Designing a nanobody against a STAS domain protein

The target is a STAS domain-containing protein from Methylocystaceae: MITVRLPEILDIRAASPLAAELLHARGNPLTIDASDVAKVGTQCIQVLLSAHATWTADGLPLNVAHPSETLLDALETLGIPFTKISEQESAK

The starting binder is a nanobody of 116 residues: QLQLVESGGGLVQAGGSMRLSCAASGSLDGYRIGWHRQAPGKQRELVAAIAGGITLYDDSVKGRFTISRDNTKNTVYLQMNSLKVEDTAVYYCARRRLGDDGPEYWGQGTQVTVSS

A model of the two together, with the target as the first chain:
Amino acid sequence: MITVRLPEILDIRAASPLAAELLHARGNPLTIDASDVAKVGTQCIQVLLSAHATWTADGLPLNVAHPSETLLDALETLGIPFTKISEQESAK
Amino acid sequence: QLQLVESGGGLVQAGGSMRLSCAASGSLDGYRIGWHRQAPGKQRELVAAIAGGITLYDDSVKGRFTISRDNTKNTVYLQMNSLKVEDTAVYYCARRRLGDDGPEYWGQGTQVTVSS
């Protein structure tokens, strides 16, 4: 099990490092802590979408925990439901 | 060549705290810096990493360990709280270029011993 913590600023410059760190975590159940996110760009949202699709195809959970208001607002503006970047954890 | 020197290890009681330092010979920009540990009879395992502001933790240390970077000192820290006997290991820092599957380059290691 692995946790990746997102930085405050997820602009275009963060997209490659984010993709690389998520790839290092592949093969594990993953939690993404999004509590500090105060700025997010479309490129980083694309990375999060791709990561969720990858974990789904791998049959492993990826959950976005503590999503900041900024992240939620960005998803809403783009018409992207939260379930496209996060799998709700099942108790069972 | 970016050189790494670990320091800060030693003996500590269970429940205690310790901070490890990984001092780099130059700028950390463009590098992923990771802390790994190797306990007696075990394989080396990743503990935490920092890359471009993104931090990654193995869940065995999440909430107890914090990785951070001070760019003015070219140093990466591992703050270890609520230490357990099973955290006893040699701790190594390693660097790799960001976004690269190339080789990691390792420091010499620092011993951490947690007594019950």
């Amino acid at each position: 099990m692995i946790t990746v913590r997102l930085p405050e600023i997820l602009d275009i410059r963060a997209a490659s490092p984010l993709a690389a760190e998520l790839l290092h975590a592949r093969g594990n159940p993953l939690t993404i802590d999004a509590s500090d996110v105060a700025k997010v760009g479309t490129q980083c949202i694309q990375v999060l979408l791709s990561a969720h699709a990858t974990w789904t195809a791998d049959g492993l959970p990826l959950n976005v925990a503590h999503p900041s208001e900024t992240l939620l607002d960005a998803l809403e503006t783009l018409g992207i439901p939260f379930t496209k970047i996060s799998e709700q954890e099942s108790a069972k | 060549q970016l050189q790494l020197v670990e320091s800060g290890g030693g003996l500590v009681q269970a429940g205690g705290s310790m901070r490890l330092s990984c001092a780099a010979s130059g700028s950390l920009d463009g590098y992923r810096i990771g802390w790994h540990r190797q306990a007696p009879g075990k394989q080396r395992e990743l503990v935490a990493a920092i890359a471009g502001g993104i931090t990654l933790y193995d869940d065995s240390v999440k909430g107890r360990f914090t990785i951070s970077r001070d760019n003015t000192k070219n140093t990466v820290y591992l703050q270890m709280n609520s230490l357990k006997v099973e955290d006893t290991a040699v701790y190594y820092c390693a660097r790799r270029r960001l976004g690269d599957d190339g080789p990691e380059y390792w420091g010499q290691g620092t011993q951490v011993t947690v007594s019950s």

The site combines the target's first strand, Ile2 to Arg5, the flanking loop residues Met1 and Pro7, and a helical stretch from Ser16 to Ala25. The binder's CDR2 lies along that strand, its Thr55 and Tyr57 forming backbone hydrogen bonds with target Arg5 and Thr3, while framework residues Asp59 and Lys62 hold the strand's beginning. Binder Leu56 rests on the strand's nonpolar side chains, and binder Arg32, Ala51 and Ile54 meet the helix around target Glu21. Numbering is sequential along each chain and follows no antibody scheme.

All structures and outcomes here are computed, and none has been measured. Each step makes one or more replacements in the template, meaning the best binder so far.

1. What happens when L56P and Y57A are made together in CDR2? The pair is predicted to be very damaging. In the template, Leu56 lies against target Ile2 and Val4, and the Tyr57 backbone bonds to target Thr3, but the variant cannot be placed reliably. Proline fits poorly in a paired strand and may distort this one, although the loss of the tyrosine ring could also be responsible.

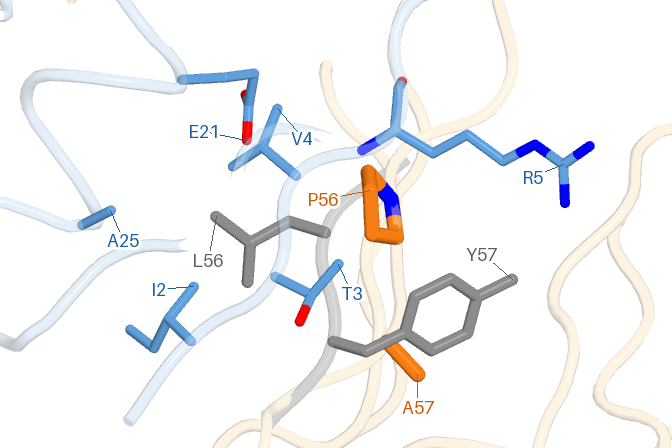
L56P and Y57A overlaid on the earlier pose, with old side chains gray, new ones orange, and target residues, including Ile2, Thr3 and Val4, blue. In every panel, a dashed line is a polar contact in that particular model; the description keeps to bonds found in a majority of the models.

2. Does E104I, which trades an acid for a nonpolar side chain in CDR3, make a difference? It ranks higher and becomes the template. Neither residue keeps a steady hold on the target, though binder Leu56 now also touches target Glu21. The effect may be indirect, through loop shape or charge, and the contacts do not settle it.

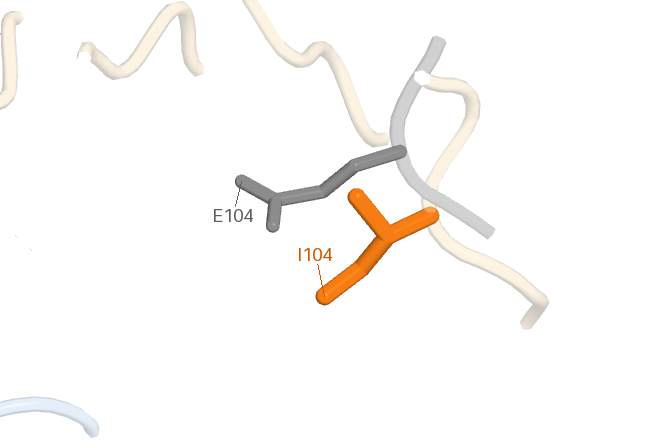
E104I, with no target residue near enough to be drawn.

3. How does the binder take a large aromatic ring in CDR2, with L56W? The calculation strongly disfavors it. Leu56 sits among target Ile2, Val4 and Glu21, where strand meets helix, and with tryptophan no dependable complex emerges. The indole is probably too bulky for that space.

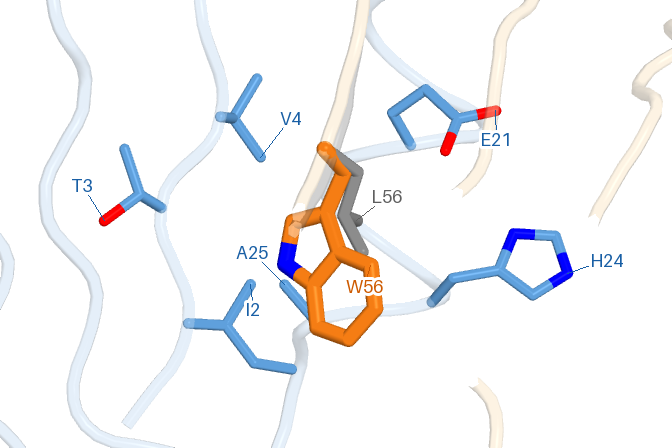
L56W overlaid on the earlier pose, near target Ile2, Val4, Glu21 and His24.

4. What about A51M and I54Q, both in CDR2? Together they are expected to hurt badly. Ala51 touches target Glu21, and Ile54 nestles against target Pro7, Pro17, Leu18 and Glu21, whereas the variant has no convincing binding position. Methionine may crowd the helix, and glutamine brings a polar amide to a mostly nonpolar patch, but this step cannot separate the two effects.

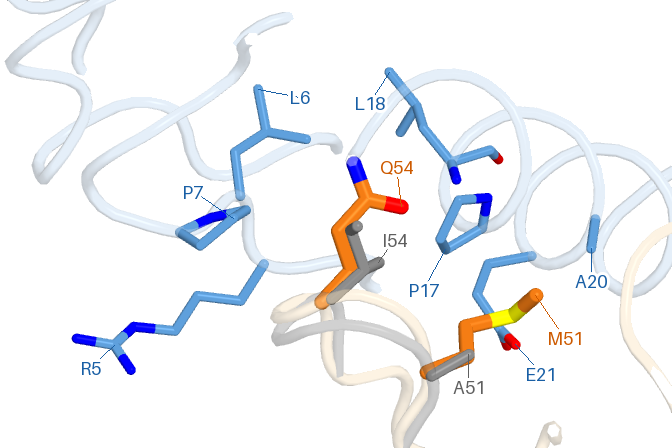
A51M and I54Q overlaid on the earlier pose, near target Pro7, Pro17, Leu18 and Glu21.

5. What does T55W do in the middle of CDR2? It is predicted to weaken binding greatly. Thr55 pairs backbone to backbone with target Arg5, and after the replacement the binder's placement becomes uncertain. Tryptophan has the same backbone groups, so the side chain seems to matter too, perhaps because the compact, branched threonine suits this stretch of strand.

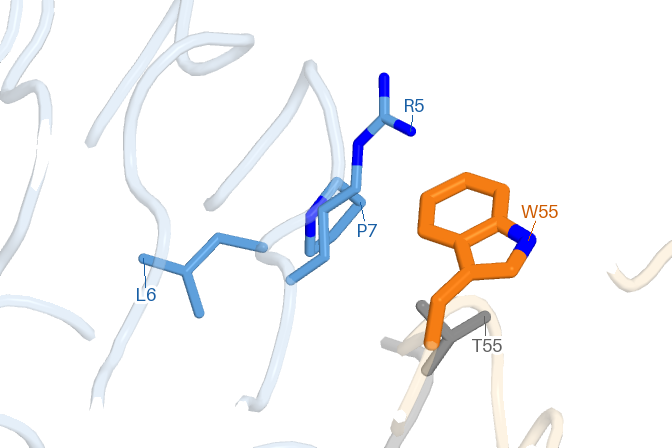
T55W beside target Arg5, Leu6 and Pro7.

6. Does adding a hydroxyl to CDR2, through A51S, change anything? It is predicted to be tolerated, ranking about level with the template, which stays as it is. Serine keeps alanine's contact with target Glu21, adds a hydrogen bond to it and reaches target Pro17. A new hydrogen bond need not bring a net gain, since both partners must give up water to form it.

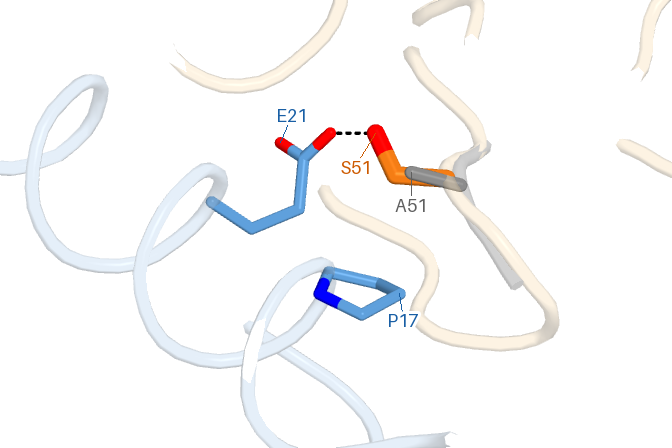
A51S beside target Pro17 and Glu21.

7. How do two new aromatics fare, D58Y in CDR2 and R96W in CDR3? The variant ranks lower. Asp58 only grazes target Met1, whereas Tyr58 leans on target Ile2, and position 96 has no lasting target contact in either form. Meanwhile binder Leu56 lets go of target Glu21, and binder Asp59 loses its contact with target Ile2 and its bond to the target Thr3 backbone. Tyrosine may displace its neighbor, though either replacement could contribute.

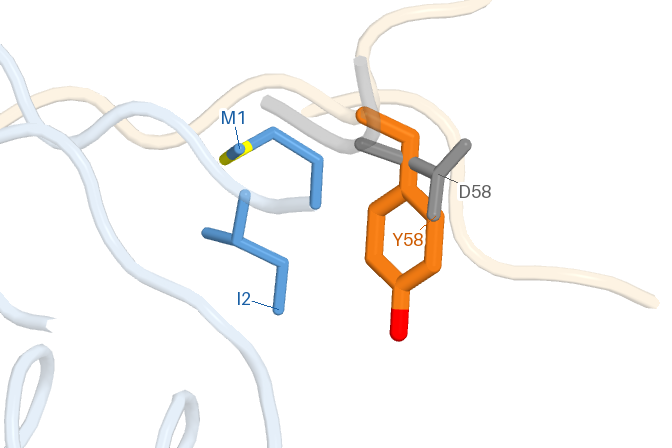
D58Y beside target Met1 and Ile2.

8. What comes of T55Y, which puts a phenol ring on the CDR2 strand? It is predicted to be highly damaging. Where Thr55 makes its backbone bond to target Arg5, the tyrosine variant settles into no clear arrangement with the target. Tyrosine and tryptophan behave alike here, suggesting that a large ring interferes with the pairing of the strands.

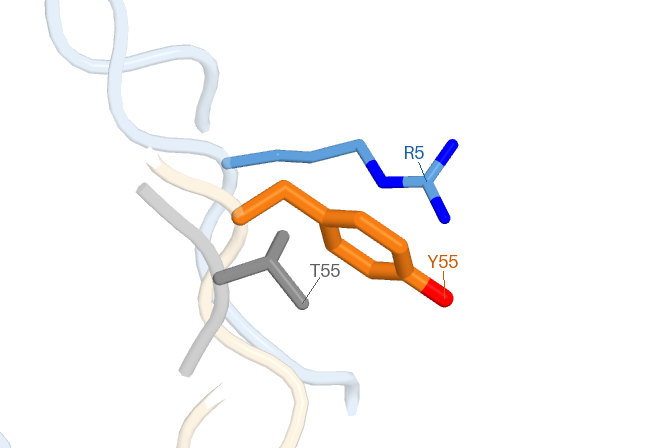
T55Y beside target Arg5.

9. How does L98T, a move to a smaller and more polar residue in CDR3, turn out? The calculation finds little to choose between the two, and the template keeps leucine. Both side chains touch target Pro17, although binder Leu56 loses its contact with target Glu21 in the variant. Threonine apparently covers the proline about as well as leucine does.

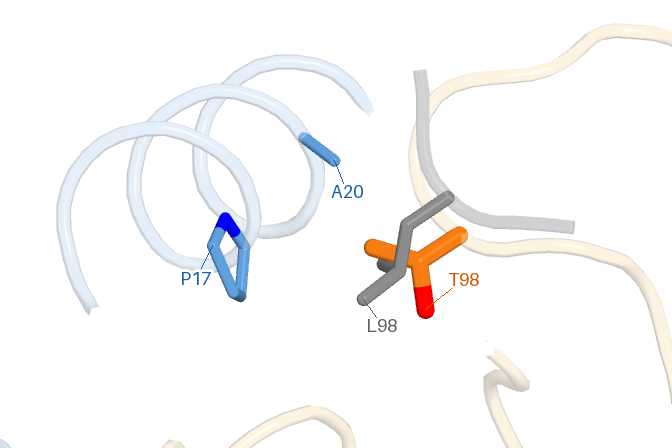
L98T beside target Pro17 and Ala20.

10. And if the CDR2 aspartate is shortened, with D58A? This is strongly disfavored by the calculation. Although Asp58 does little more than brush target Met1, the alanine variant yields no trustworthy complex. Target contacts do not explain this. The aspartate might support the binder's own turn leading into Asp59, which would also fit the decline in step 7.

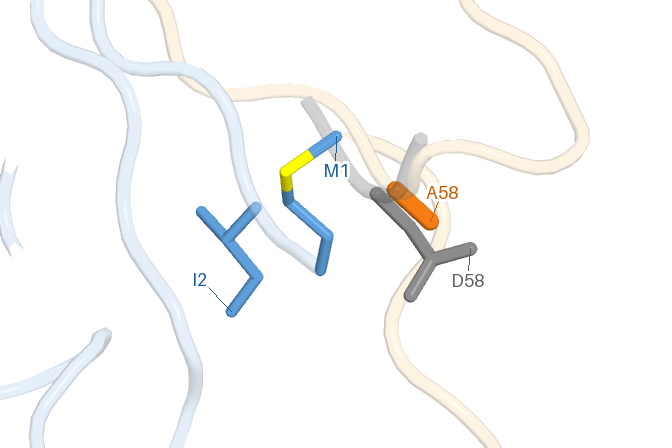
D58A beside target Met1 and Ile2.

11. What is the effect of L98W, which enlarges a CDR3 side chain? It is predicted to strengthen binding and joins E104I in the template. Tryptophan lies against target Pro17 just as leucine does, so no new partner accounts for the gain. Aromatic faces often stack well on proline rings, and the broad indole may make more of the same contact.

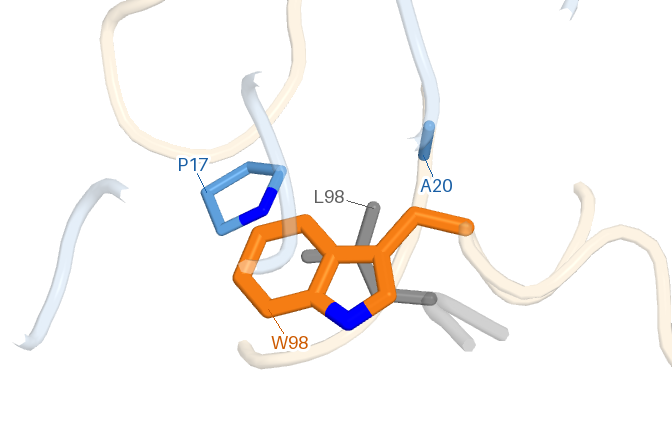
L98W beside target Pro17 and Ala20.

12. Where does L56G, which removes a CDR2 side chain, leave the binder? It ranks far lower. In the current template Leu56 presses on target Ile2 and Val4, while glycine only skims target Thr3 and Val4. Binder Asp59 also loses its hold on target Ile2 and the Thr3 backbone. Glycine probably leaves a nonpolar surface uncovered and makes the strand more flexible.

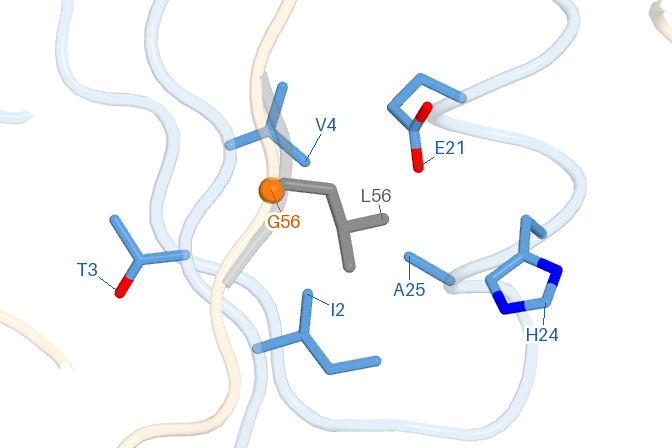
L56G near target Ile2, Thr3, Val4 and Glu21.

13. What follows from two serines, R32S in CDR1 and A51S in CDR2? The pair is strongly favored by the calculation, and both enter the template. Arg32 lies against target Glu21 and His24, with a salt bridge to the first and a hydrogen bond to the second, whereas Ser32 hydrogen-bonds to both. Ser51 again adds a bond to target Glu21 and a contact with Pro17. Binder Leu56 now reaches target His24 and Ala25, and binder Trp98 reaches target Ser16. Removing the long arginine may let the helix settle closer, outweighing the lost salt bridge. A51S alone is neutral in step 6, which points to R32S or to cooperation among the replacements.

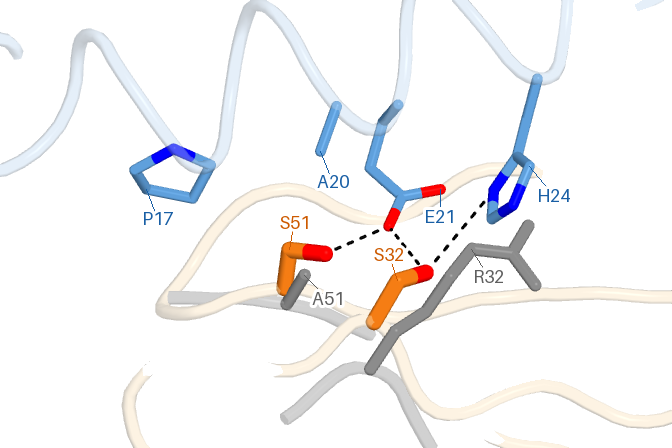
R32S and A51S beside target Pro17, Ala20, Glu21 and His24.

14. How does a serine do in CDR3, with W98S? It is expected to hurt. Trp98 now spans target Ser16, Pro17 and Ala20, but serine makes only glancing contact with Ser16 and Ala20. Binder Ser51 loses its hydrogen bond to target Glu21, while binder Leu46 picks up target His24. Serine seems too small to cover this end of the helix.

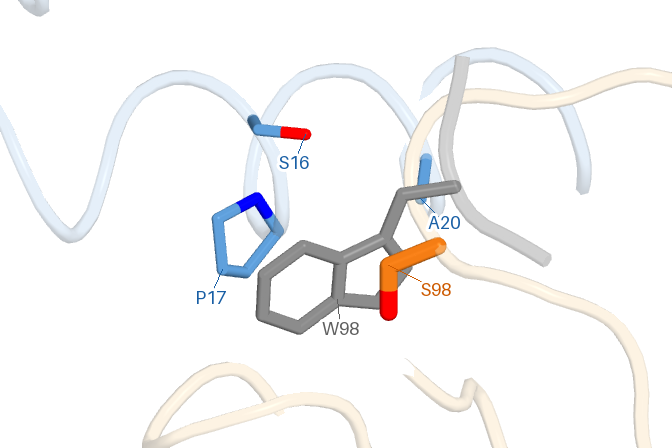
W98S beside target Ser16, Pro17 and Ala20.

15. What if G52V in CDR2 is combined with W98L in CDR3? The combination is predicted to weaken binding sharply. Val52 makes fuller contact with target Pro17 than glycine does, but binder Ser51 loses its own contact with that proline. Leu98 keeps target Pro17 and gives up Ser16 and Ala20, and binder Leu46 again meets target His24. Losing the indole probably costs something, as step 11 suggests, and valine may also crowd or strain CDR2, though their shares are unknown.

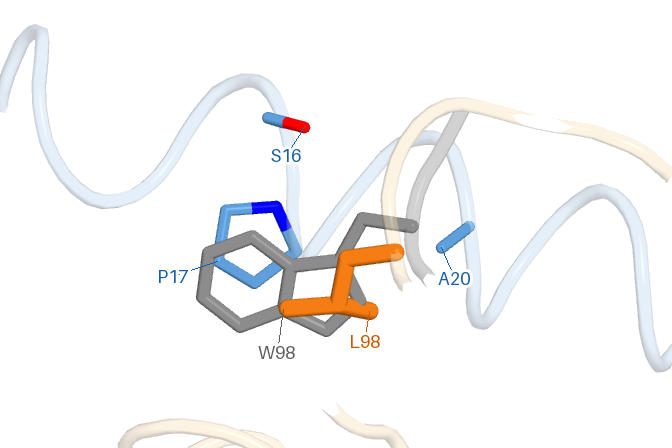
W98L beside target Ser16, Pro17 and Ala20.

16. How does CDR2 respond to S51I, which swaps a hydroxyl for a branched hydrocarbon? The variant ranks much lower. Ser51 fits against target Pro17 and Glu21 and bonds to the glutamate, while the isoleucine variant cannot be positioned with any certainty. Alanine also lacks the hydroxyl yet matches serine in step 6, so bulk is the likelier cause.

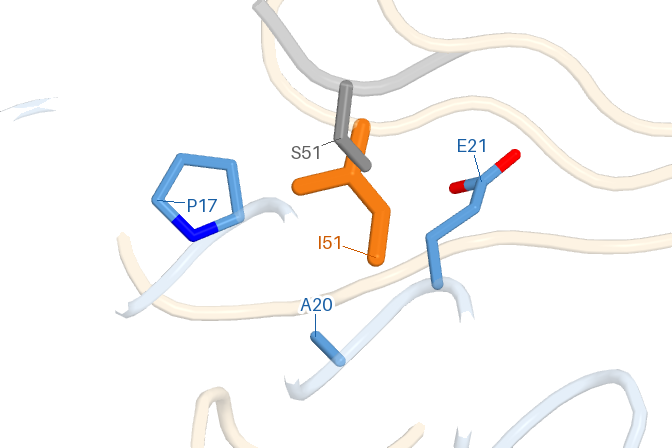
S51I beside target Pro17, Ala20 and Glu21.

17. Does L56V, which takes one carbon from a CDR2 side chain, matter? It is predicted to be tolerated, with no clear change in rank, and leucine stays in the template. Valine retains target Val4 and Glu21 but no longer reaches Ile2, His24 or Ala25. Binder Ser32 loses its bond to target His24, which binder Arg96 now touches. Set beside glycine and tryptophan, this suggests that a medium aliphatic side chain matters more than any one outlying contact.

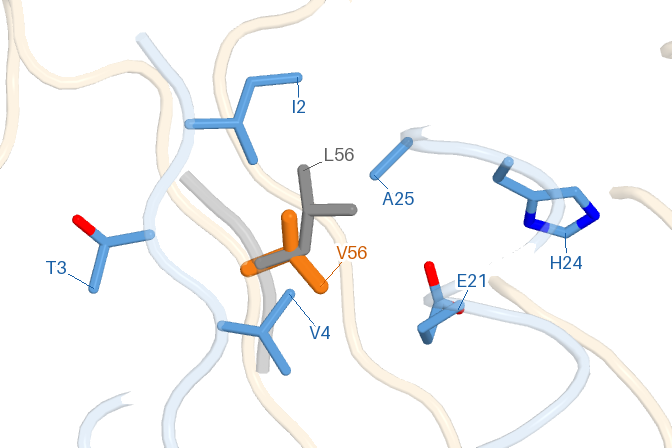
L56V near target Ile2, Val4, Glu21, His24 and Ala25.

18. What does S51W, an indole facing the helix from CDR2, bring? It is heavily disfavored by the calculation. Tryptophan keeps serine's contacts with target Pro17 and Glu21 and adds Ser16 and Ala20, but the hydrogen bond to Glu21 is gone. Binder Trp98 trades target Pro17 for Ala19, binder Leu56 loses target Glu21, and binder Arg96 gains target His24. The ring may act as a wedge, touching more of the helix while pushing its neighbors out of place.

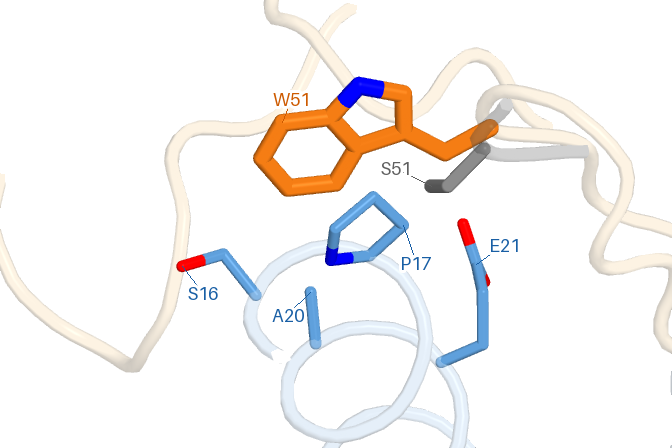
S51W beside target Ser16, Pro17, Ala20 and Glu21.

19. What happens when I54K places a positive charge in CDR2? It is expected to hurt severely. Ile54 sits among target Pro7, Pro17, Leu18 and Glu21, and with lysine no reliable binding arrangement appears. Although the glutamate offers an opposite charge, the patch is largely nonpolar, and burying an ammonium group there is probably costly.

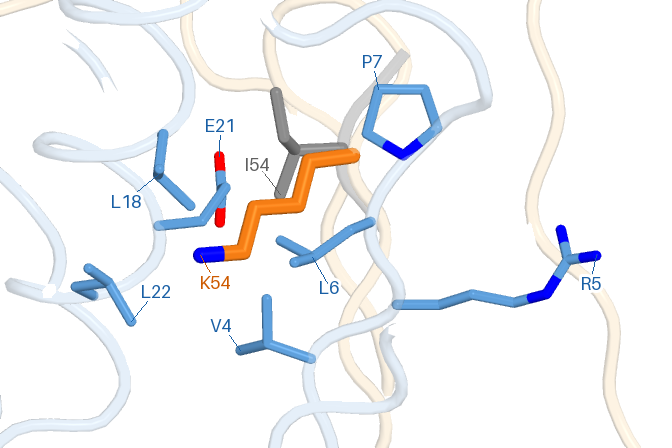
I54K overlaid on the earlier pose, near target Pro7, Leu18 and Glu21.

The best design overall is the template from step 13, which carries R32S, A51S, L98W and E104I. It ranks far above the starting nanobody, and its interface is predicted with confidence.

Its sequence is: QLQLVESGGGLVQAGGSMRLSCAASGSLDGYSIGWHRQAPGKQRELVAAISGGITLYDDSVKGRFTISRDNTKNTVYLQMNSLKVEDTAVYYCARRRWGDDGPIYWGQGTQVTVSS

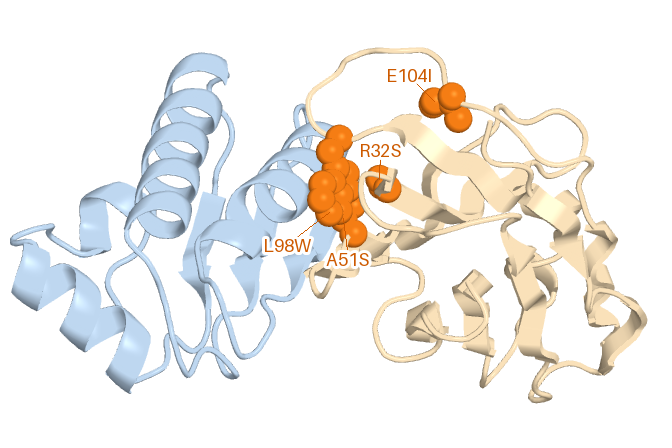
The final complex, with the target pale blue, the binder pale orange, and the side chains from R32S, A51S, L98W and E104I as orange spheres.

Against this target, the predictions favor a binder whose CDR2 pairs with the first strand, through the backbones of binder Thr55 and Tyr57, with binder Asp59 and Lys62 securing target Met1 to Thr3. They favor medium aliphatic side chains between strand and helix: isoleucine at binder position 54, and leucine or valine at 56. Facing target Glu21 and His24 they prefer small residues, best of all serines at binder positions 32 and 51 together, while tryptophan at 98 covers the helix around target Pro17. Isoleucine at binder position 104 and aspartate at 58 are also preferred, for reasons the contacts leave open.

The predictions argue against bulk at binder position 51, lysine at 54, large aromatic rings at 55, and glycine or tryptophan at 56. Glutamine at 54, proline at 56 and valine at 52 are suspect too, though each appears only alongside another replacement. Overall they favor side chains sized to keep both strand and helix in place over those that simply touch more of the target.